A phenylalanine juts from a helix of our target, a flavodoxin-like domain-containing protein. With two isoleucines and a proline it forms a greasy patch, while another stretch of the site is rich in arginine and lysine.

Target sequence: MNALIVYESMFGNTRTLAEAIADGLTTQGVDARVTLAYDAPADLSDYALVIVGAPTHAHSLPRTTSRTEAAAWAADPTKELTLEPMAGASGVREWLKRIWLVGDPHFAVFSTRADIPSIFSGDACKAMTKGLKRRLARVDSHADFLVGLDNRLLEGEETRAREWASGLVPLPIA

The starting design is a 72-residue, three-helix minibinder: SDELVAALRRISLDDVRELLAERQRNFAALAAEYAGVTGDGEDDEEDREDLLEEMIGESVAINFRADFLRSQ

Backbone model:
């Protein structure tokens, strides 16, 4: 089984999750490839499983303006944040508009979001699911991972991501 | 609702005001982007739908925080 993990990350949290997810799949014998959305292929026919991850910005996926704001935040040395490679460039929202689903892969989505209850149910997972459904794809699973006020994943979230990914392997095609 | 009220009570009113101001800036940015989507293609329709949905979400978040501050 070949899996592709496509992610967008501003401060490294979503990358850390993407790598933990790949580790969880590899432990189950899945051949997993991790890529930035910026570099991700539009033709997905080589993959049986595609996993997409992004941080939640304004109850949805990152946009140009929210990426610029995140970059300005990282420029403050007191924040102790490092901006990820290609942060601010084309990301998951843009990639989802150009994909081809000829191979009919199974999808799963994951996001990061602040550890604050939300009145509005929007998040990056809902946005990705909506974009995939517009293209007649199905999302088999989704997961949220919490980030603290210091812009770091809460303790245990990396392990939880690895465990979530291991549960994706019992898909009907395996 | 009750979870969010409890969360807001654990932080200072100045922090709640800053959270409100952030949501208002996000709403303004979404509105500006919405005004910039002038085409009539399928991608433009999707963008407008998504931006409106996101603006509704921000509006709910703004109203909740404003109501909370008014009640203090």
């Amino acid at each position: 089984m070949n899996a592709l993990i496509v992610y967008e990350s501003m401060f490294g949290n979503t990358r850390t999750l993407a790598e933990a997810i790949a580790d969880g799949l590899t432990t189950q014998g899945v051949d997993a490839r991790v890529t930035l959305a910026y570099d991700a292929p539009a033709d997905l026919s080589d993959y049986a499983l595609v996993i997409v991850g992004a941080p939640t910005h304004a109850h949805s996926l990152p946009r140009t303006t929210s990426r610029t704001e995140a970059a300005a935040w990282a420029a403050d040395p007191t924040k102790e944040l490092t901006l990820e490679p290609m942060a601010g460039a084309s990301g998951v929202r843009e990639w989802l508009k150009r994909i081809w689903l000829v191979g009919d892969p199974h999808f799963a989505v994951f996001s990061t979001r602040a550890d604050i209850p939300s009145i509005f149910s929007g998040d990056a997972c809902k946005a990705m699911t909506k974009g995939l459904k517009r293209r007649l794809a199905r999302v088999d699973s989704h997961a949220d991972f919490l980030v603290g006020l210091d812009n770091r994943l809460l303790e245990g979230e990396e392990t939880r991501a690895r465990e979530w990914a291991s549960g994706l392997v019992p898909l009907p095609i395996a | 609702s009750d979870e969010l009220v409890a969360a807001l009570r654990r932080i200072s009113l100045d922090d709640v005001r800053e959270l409100l101001a952030e949501r208002q800036r996000n709403f303004a940015a979404l509105a500006a982007e919405y005004a910039g989507v002038t085409g009539d293609g399928e991608d433009d329709e999707e963008d407008r739908e998504d931006l409106l949905e996101e603006m509704i979400g921000e509006s709910v978040a703004i109203n909740f925080r404003a109501d909370f501050l008014r009640s203090q």

At the outset, the binder's helix 1 rests against target P117 and I119. Its helix 3 also covers I119, meets the target loop at A58 to S60, and offers acidic side chains to target R63, R93, K97, K130 and R134.

All structures and binding changes here are computed, not measured. Each variant is built on and compared with the baseline, the best design so far.

Is binding preserved in the R23K, D43E variant?

Result: Preserved and improved, the prediction says, so both swaps enter the baseline. In binder helix 2, R23 grazes target A58, whereas K23 has no lasting partner. In helix 3, the longer E43 just reaches target K97, which D43 does not. The gain may be indirect: binder E18 now meets target W73 and K79, and the backbone of binder G57 hydrogen-bonds to target H59.

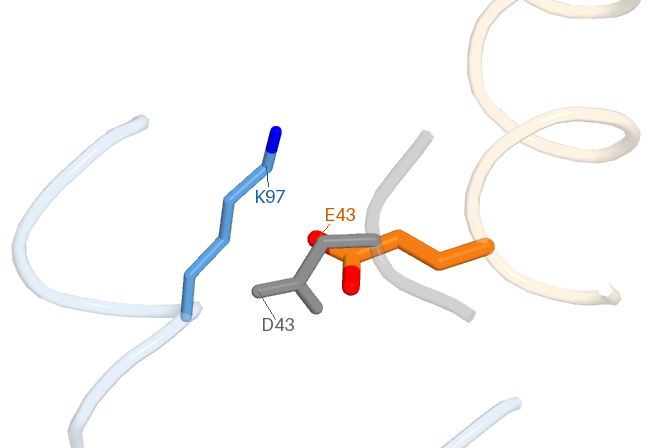
D43E beside target K97, with the old side chain gray, the new one orange and target residues blue. Here and below, any dashes link polar atoms that lie close in one sampled model; the description keeps to bonds found in a majority of the models.

Should the E54Q, V60W variant be considered a downgrade?

Result: Yes, a large predicted downgrade, and the baseline stands. Both swaps are in binder helix 3, where E54 hydrogen-bonds to target S60 and forms salt bridges with R63 and R93, and V60 leans on target F120. Glutamine removes the charge and tryptophan adds considerable bulk. Either could be responsible, but the variant cannot be placed reliably on the target, so its contacts are unknown.

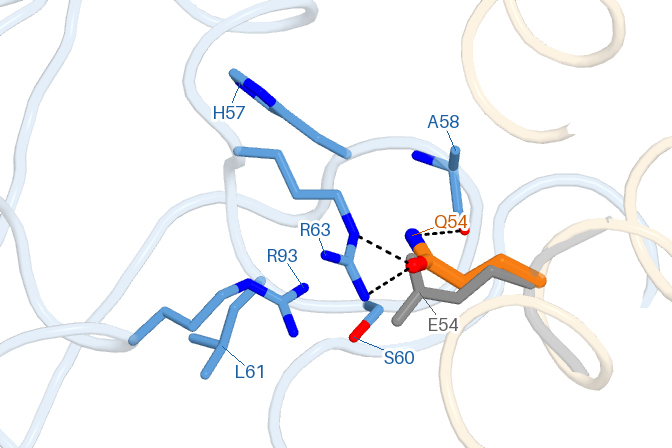
E54Q with target S60, R63 and R93.

Does the S1Y, L51D variant bind more tightly or more loosely?

Result: Far more loosely, as modelled, so neither swap is kept. Binder S1, at the chain's tip, brushes target P117 and F120, and L51 in helix 3 lies against target R63. Again no dependable bound structure emerges. Aspartate looks attractive near arginine, but it may sacrifice useful nonpolar packing; the bulky tyrosine could also be at fault.

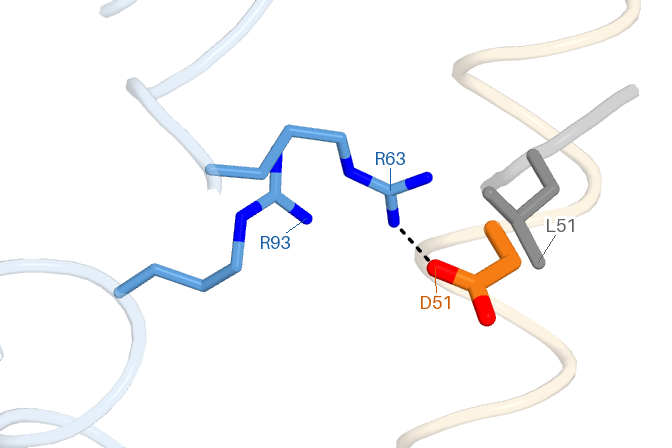
L51D with target R63 and R93.

What happens to binding in the I11Y, E46N variant?

Result: It is predicted to go up, and this becomes the baseline. Y11, in the loop after binder helix 1, touches target L149 as isoleucine did, and N46 in helix 3 retains the contact with target R134. What is new lies in helix 1: binder L4 reaches target P117, and binder R10 gains a salt bridge and a hydrogen bond to target D115. The larger ring may help settle this region, though the two swaps cannot be separated.

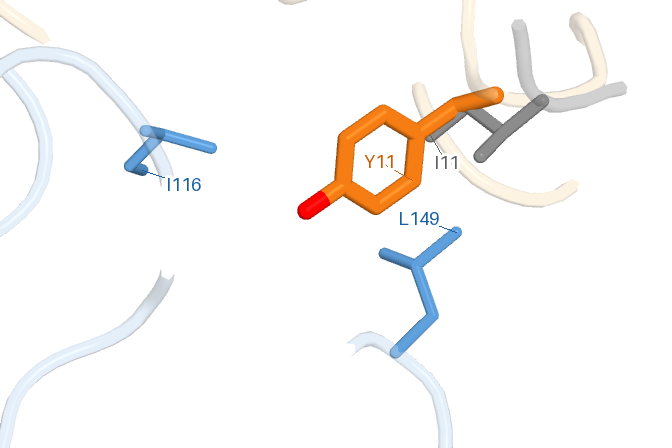
I11Y near target I116 and L149, with the old binder overlaid on the new pose.

Is binding preserved with R10K and G57N?

Result: Yes, essentially preserved in the prediction, and the baseline stays. In binder helix 1, K10 gives up arginine's bonds to target D115 and rests on target L149. In helix 3, N57 sits against target H59, which glycine only skims. Binder E18 and E22 pick up contacts while L4 loses one, so gains and losses may cancel.

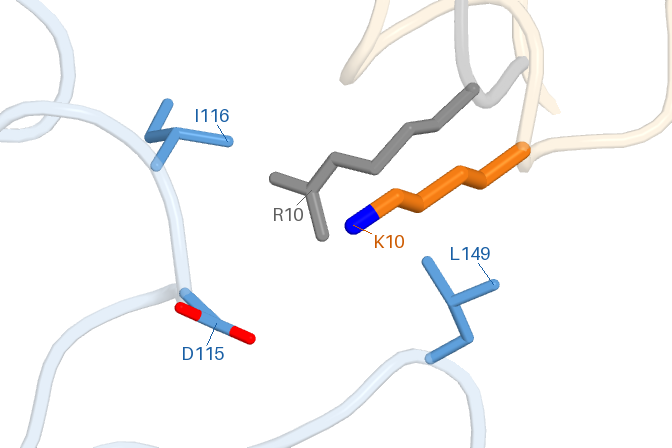
R10K with target D115, I116 and L149.

Is the E3M, R10E variant a downgrade?

Result: No, it is computed to be a lateral move, and is not carried forward. Both helix 1 positions let go: binder residue 3 loses its faint touch on target P117, and residue 10 its bonds to target D115. Binder V60 meanwhile gains contact with target F120. Since even a charge reversal is tolerated, the D115 salt bridge looks dispensable.

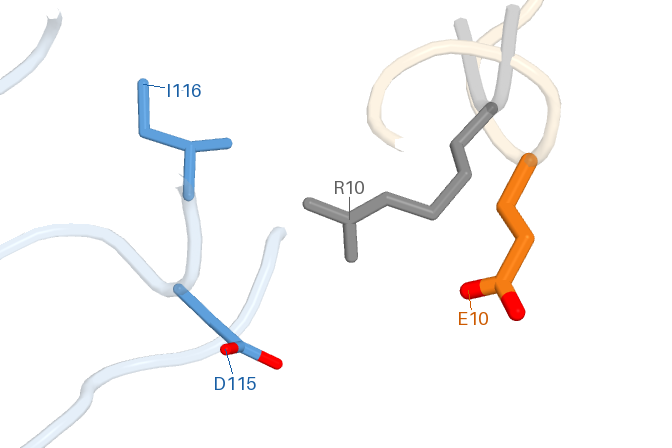
R10E with target D115 and I116.

Does the E58N, R65F variant hold the target more tightly or more loosely?

Result: Much more tightly, by prediction, and both helix 3 swaps join the baseline. Binder N58 stays against target A58 and hydrogen-bonds to its backbone, replacing glutamate's bond to target H59. Binder F65 settles onto target F120, where arginine only grazed I116 and F120.

An aromatic ring plausibly suits that greasy patch better than a charge, and a short amide may fit the loop more closely, but neither swap is tested alone. Binder Y11 and K23 also gain hydrogen bonds to the target backbone, and binder D15 meets target L149.

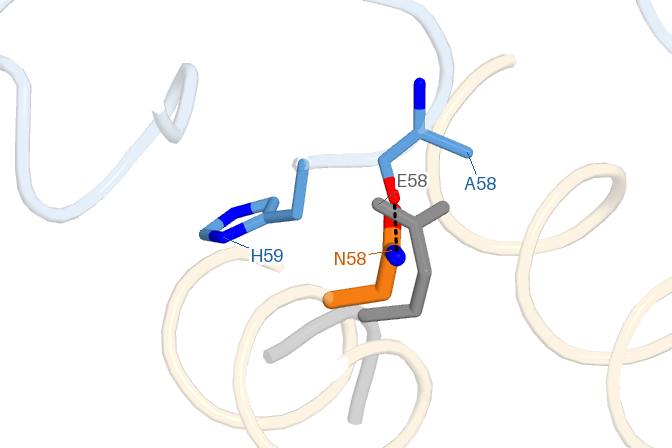
E58N with target A58 and H59.

What happens to binding with E18R and E43D?

Result: It is expected to stay put, and the baseline is unchanged. In binder helix 2, E18 by now only brushes target W73 and K79, and R18 finds no regular partner. In helix 3, shortening E43 removes a salt bridge to target K97. Neither contact seems to carry much weight.

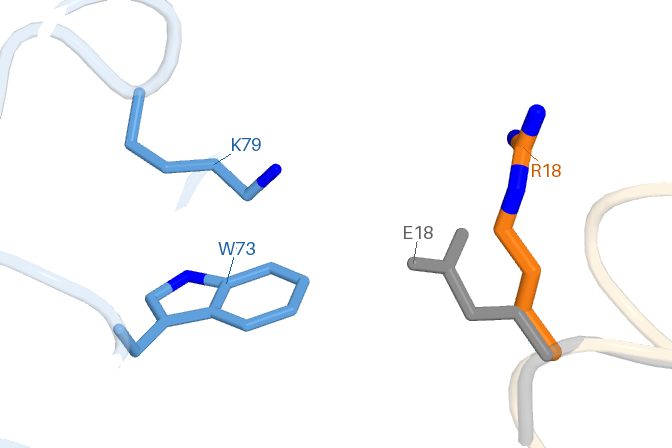
E18R with target W73 and K79.

Does the D47H, E54R variant preserve binding?

Result: No, predicted binding is greatly reduced, and the swaps are dropped. In binder helix 3, H47 loses aspartate's salt bridge to target K97. R54 touches target H59 and S60 but puts a positive charge beside R63 and R93, the target arginines that glutamate paired with. Binder E43, E49 and L51 lose contacts too, suggesting that lost attraction and new repulsion unsettle much of the helix.

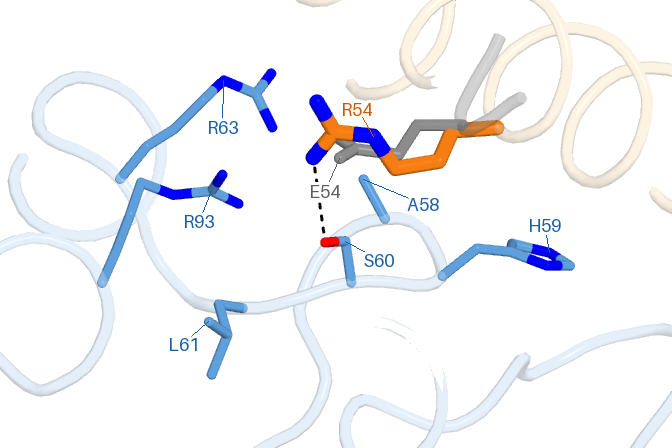
E54R with target H59, S60, R63 and R93.

Should we count the E43K, E54D variant as a downgrade?

Result: No, it is modelled as a sideways step, so the baseline holds. In binder helix 3, K43 replaces a salt bridge with a like charge near target K97. D54 no longer reaches target R93 but keeps its bonds to S60 and R63. Of the variants at binder position 54, only this one retains the acid and only this one holds up. That hints that charge matters more than length, although each carries a second swap.

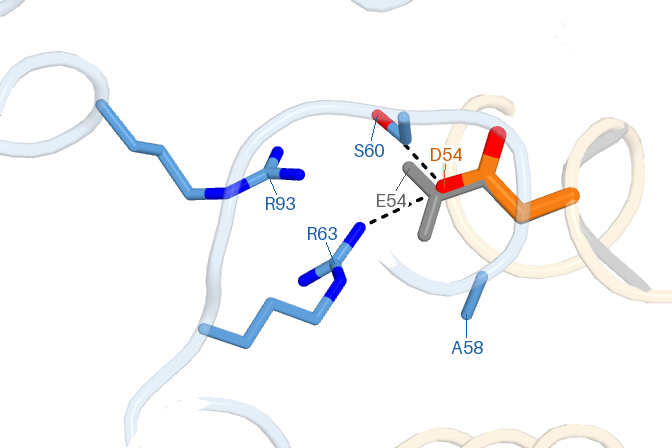
E54D with target S60, R63 and R93.

Is binding tighter or looser with Y11L and K23S?

Result: Neither; predicted binding is about the same, and the baseline remains. In the binder loop, L11 keeps target L149 but loses tyrosine's contacts with D115 and I116. In helix 2, S23 lacks lysine's hydrogen bond to the backbone of target F120. Binder R10 also loses its salt bridge, while binder L19 moves against target I116, perhaps compensating.

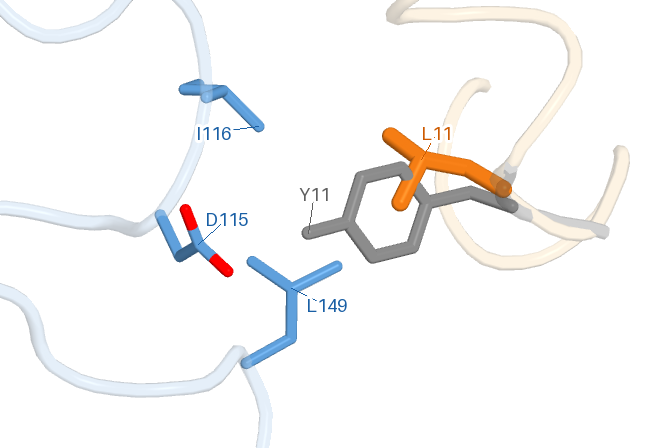
Y11L with target D115, I116 and L149.

What do D15E and R25Q do to binding?

Result: It likely stays put, according to the prediction, and neither helix 2 swap is adopted. Binder E15 touches target L149 just as aspartate does. Binder Q25 hydrogen-bonds to target E69 and lies against it, where arginine hardly made contact. The contacts do not explain why this extra bond brings no clear benefit.

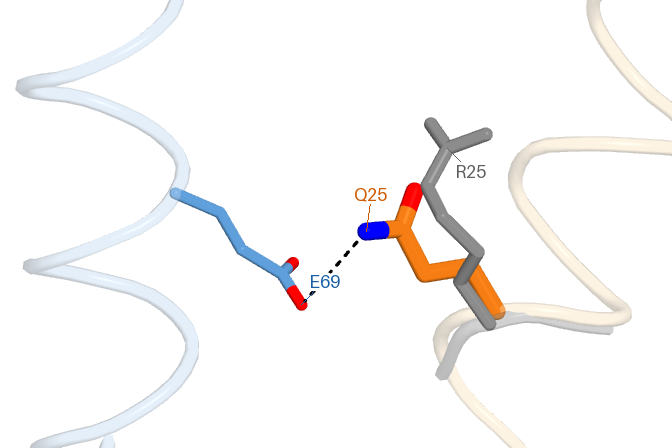
R25Q with target E69.

Is binding preserved in the L8F, E53R variant?

Result: Yes, computed binding is essentially preserved, leaving the baseline as it is. In binder helix 1, F8 spreads over target I116, P117 and F120, where leucine meets only F120, though binder L4 slips off target I119. In helix 3, R53 turns a salt bridge with target K130 into a pairing of like charges. Extra packing may offset the repulsion, or both effects may be small.

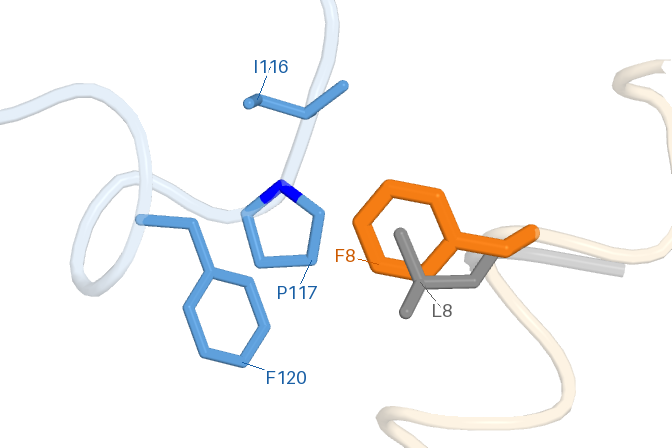
L8F with target I116, P117 and F120.

Would the D15L, E53I variant be a downgrade?

Result: Yes, a predicted downgrade, and it is set aside. L15 in binder helix 2 keeps aspartate's contact with target L149, while I53 in helix 3 forfeits the salt bridge and merely skims target K130. Binder R10 loses its bridge to target D115 as well. Each bridge has been lost before without clear cost, so the cause may be their combined loss or the new nonpolar side chains.

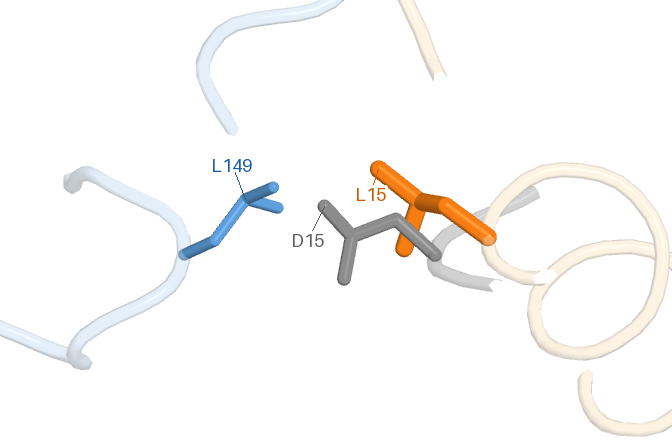
D15L with target L149.

Does the L4M, N46P variant bind more tightly or more loosely?

Result: More loosely in the prediction, so the baseline stays. In binder helix 1, M4 keeps target P117 and F120 but not I119. In helix 3, P46 barely reaches target R134, which asparagine rests against. Binder L8 and E43 also lose their target partners. Proline lacks the backbone hydrogen that helices bond through and may distort helix 3, though poorer packing in helix 1 could also contribute.

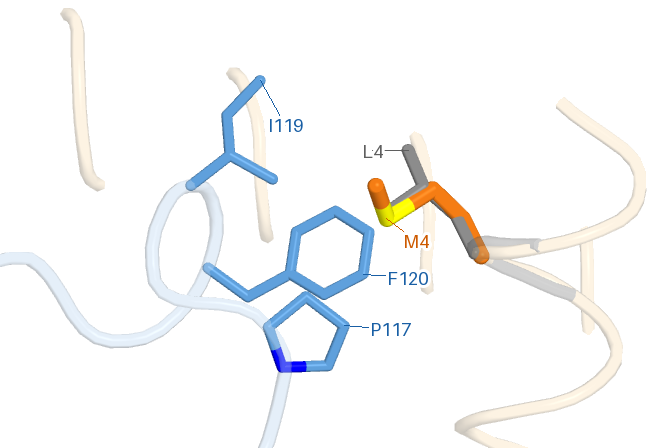
L4M with target P117, I119 and F120.

The best design overall is the baseline set by E58N and R65F, which also carries I11Y, R23K, D43E and E46N. It is predicted to bind far better than the start, with a confidently modelled interface.

Final sequence: SDELVAALRRYSLDDVRELLAEKQRNFAALAAEYAGVTGDGEEDENDREDLLEEMIGNSVAINFFADFLRSQ

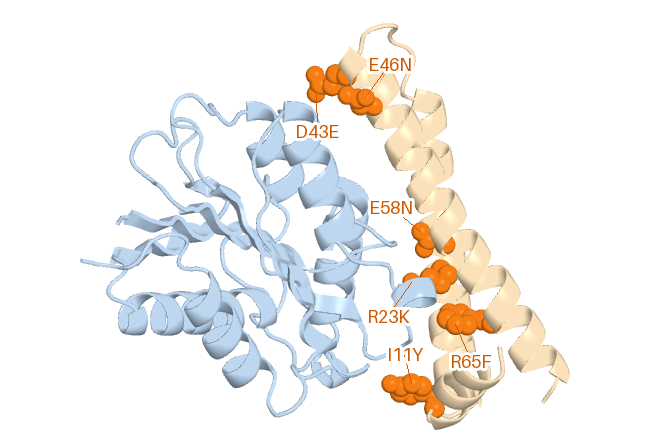
The final complex, with the target pale blue, the binder pale orange and side chains that differ from the start as orange spheres.

So what does this target want? The predictions favor nonpolar cover for target I116, P117, I119 and F120, supplied by binder L4, A7, L8, Y11, V60, A61, F64 and F65. The largest gain pairs an aromatic ring at binder position 65 with a short amide at 58 that bonds to the target backbone.

Along binder helix 3, they favor acids facing the target's positive charges. The strongest case is position 54, where glutamate or aspartate engages target S60 and R63, with binder L51 packed alongside. Binder D47, E49, D50 and E53 extend the row toward target K97, K130 and R134, though their individual worth is untested. Binder positions 10, 18 and 43 are forgiving, even of reversed charge.

The swaps to avoid, bearing in mind that each comes from a pair, are a neutral or positive residue at binder position 54, aspartate at 51, tryptophan at 60, nonpolar residues at both 15 and 53, and proline in helix 3.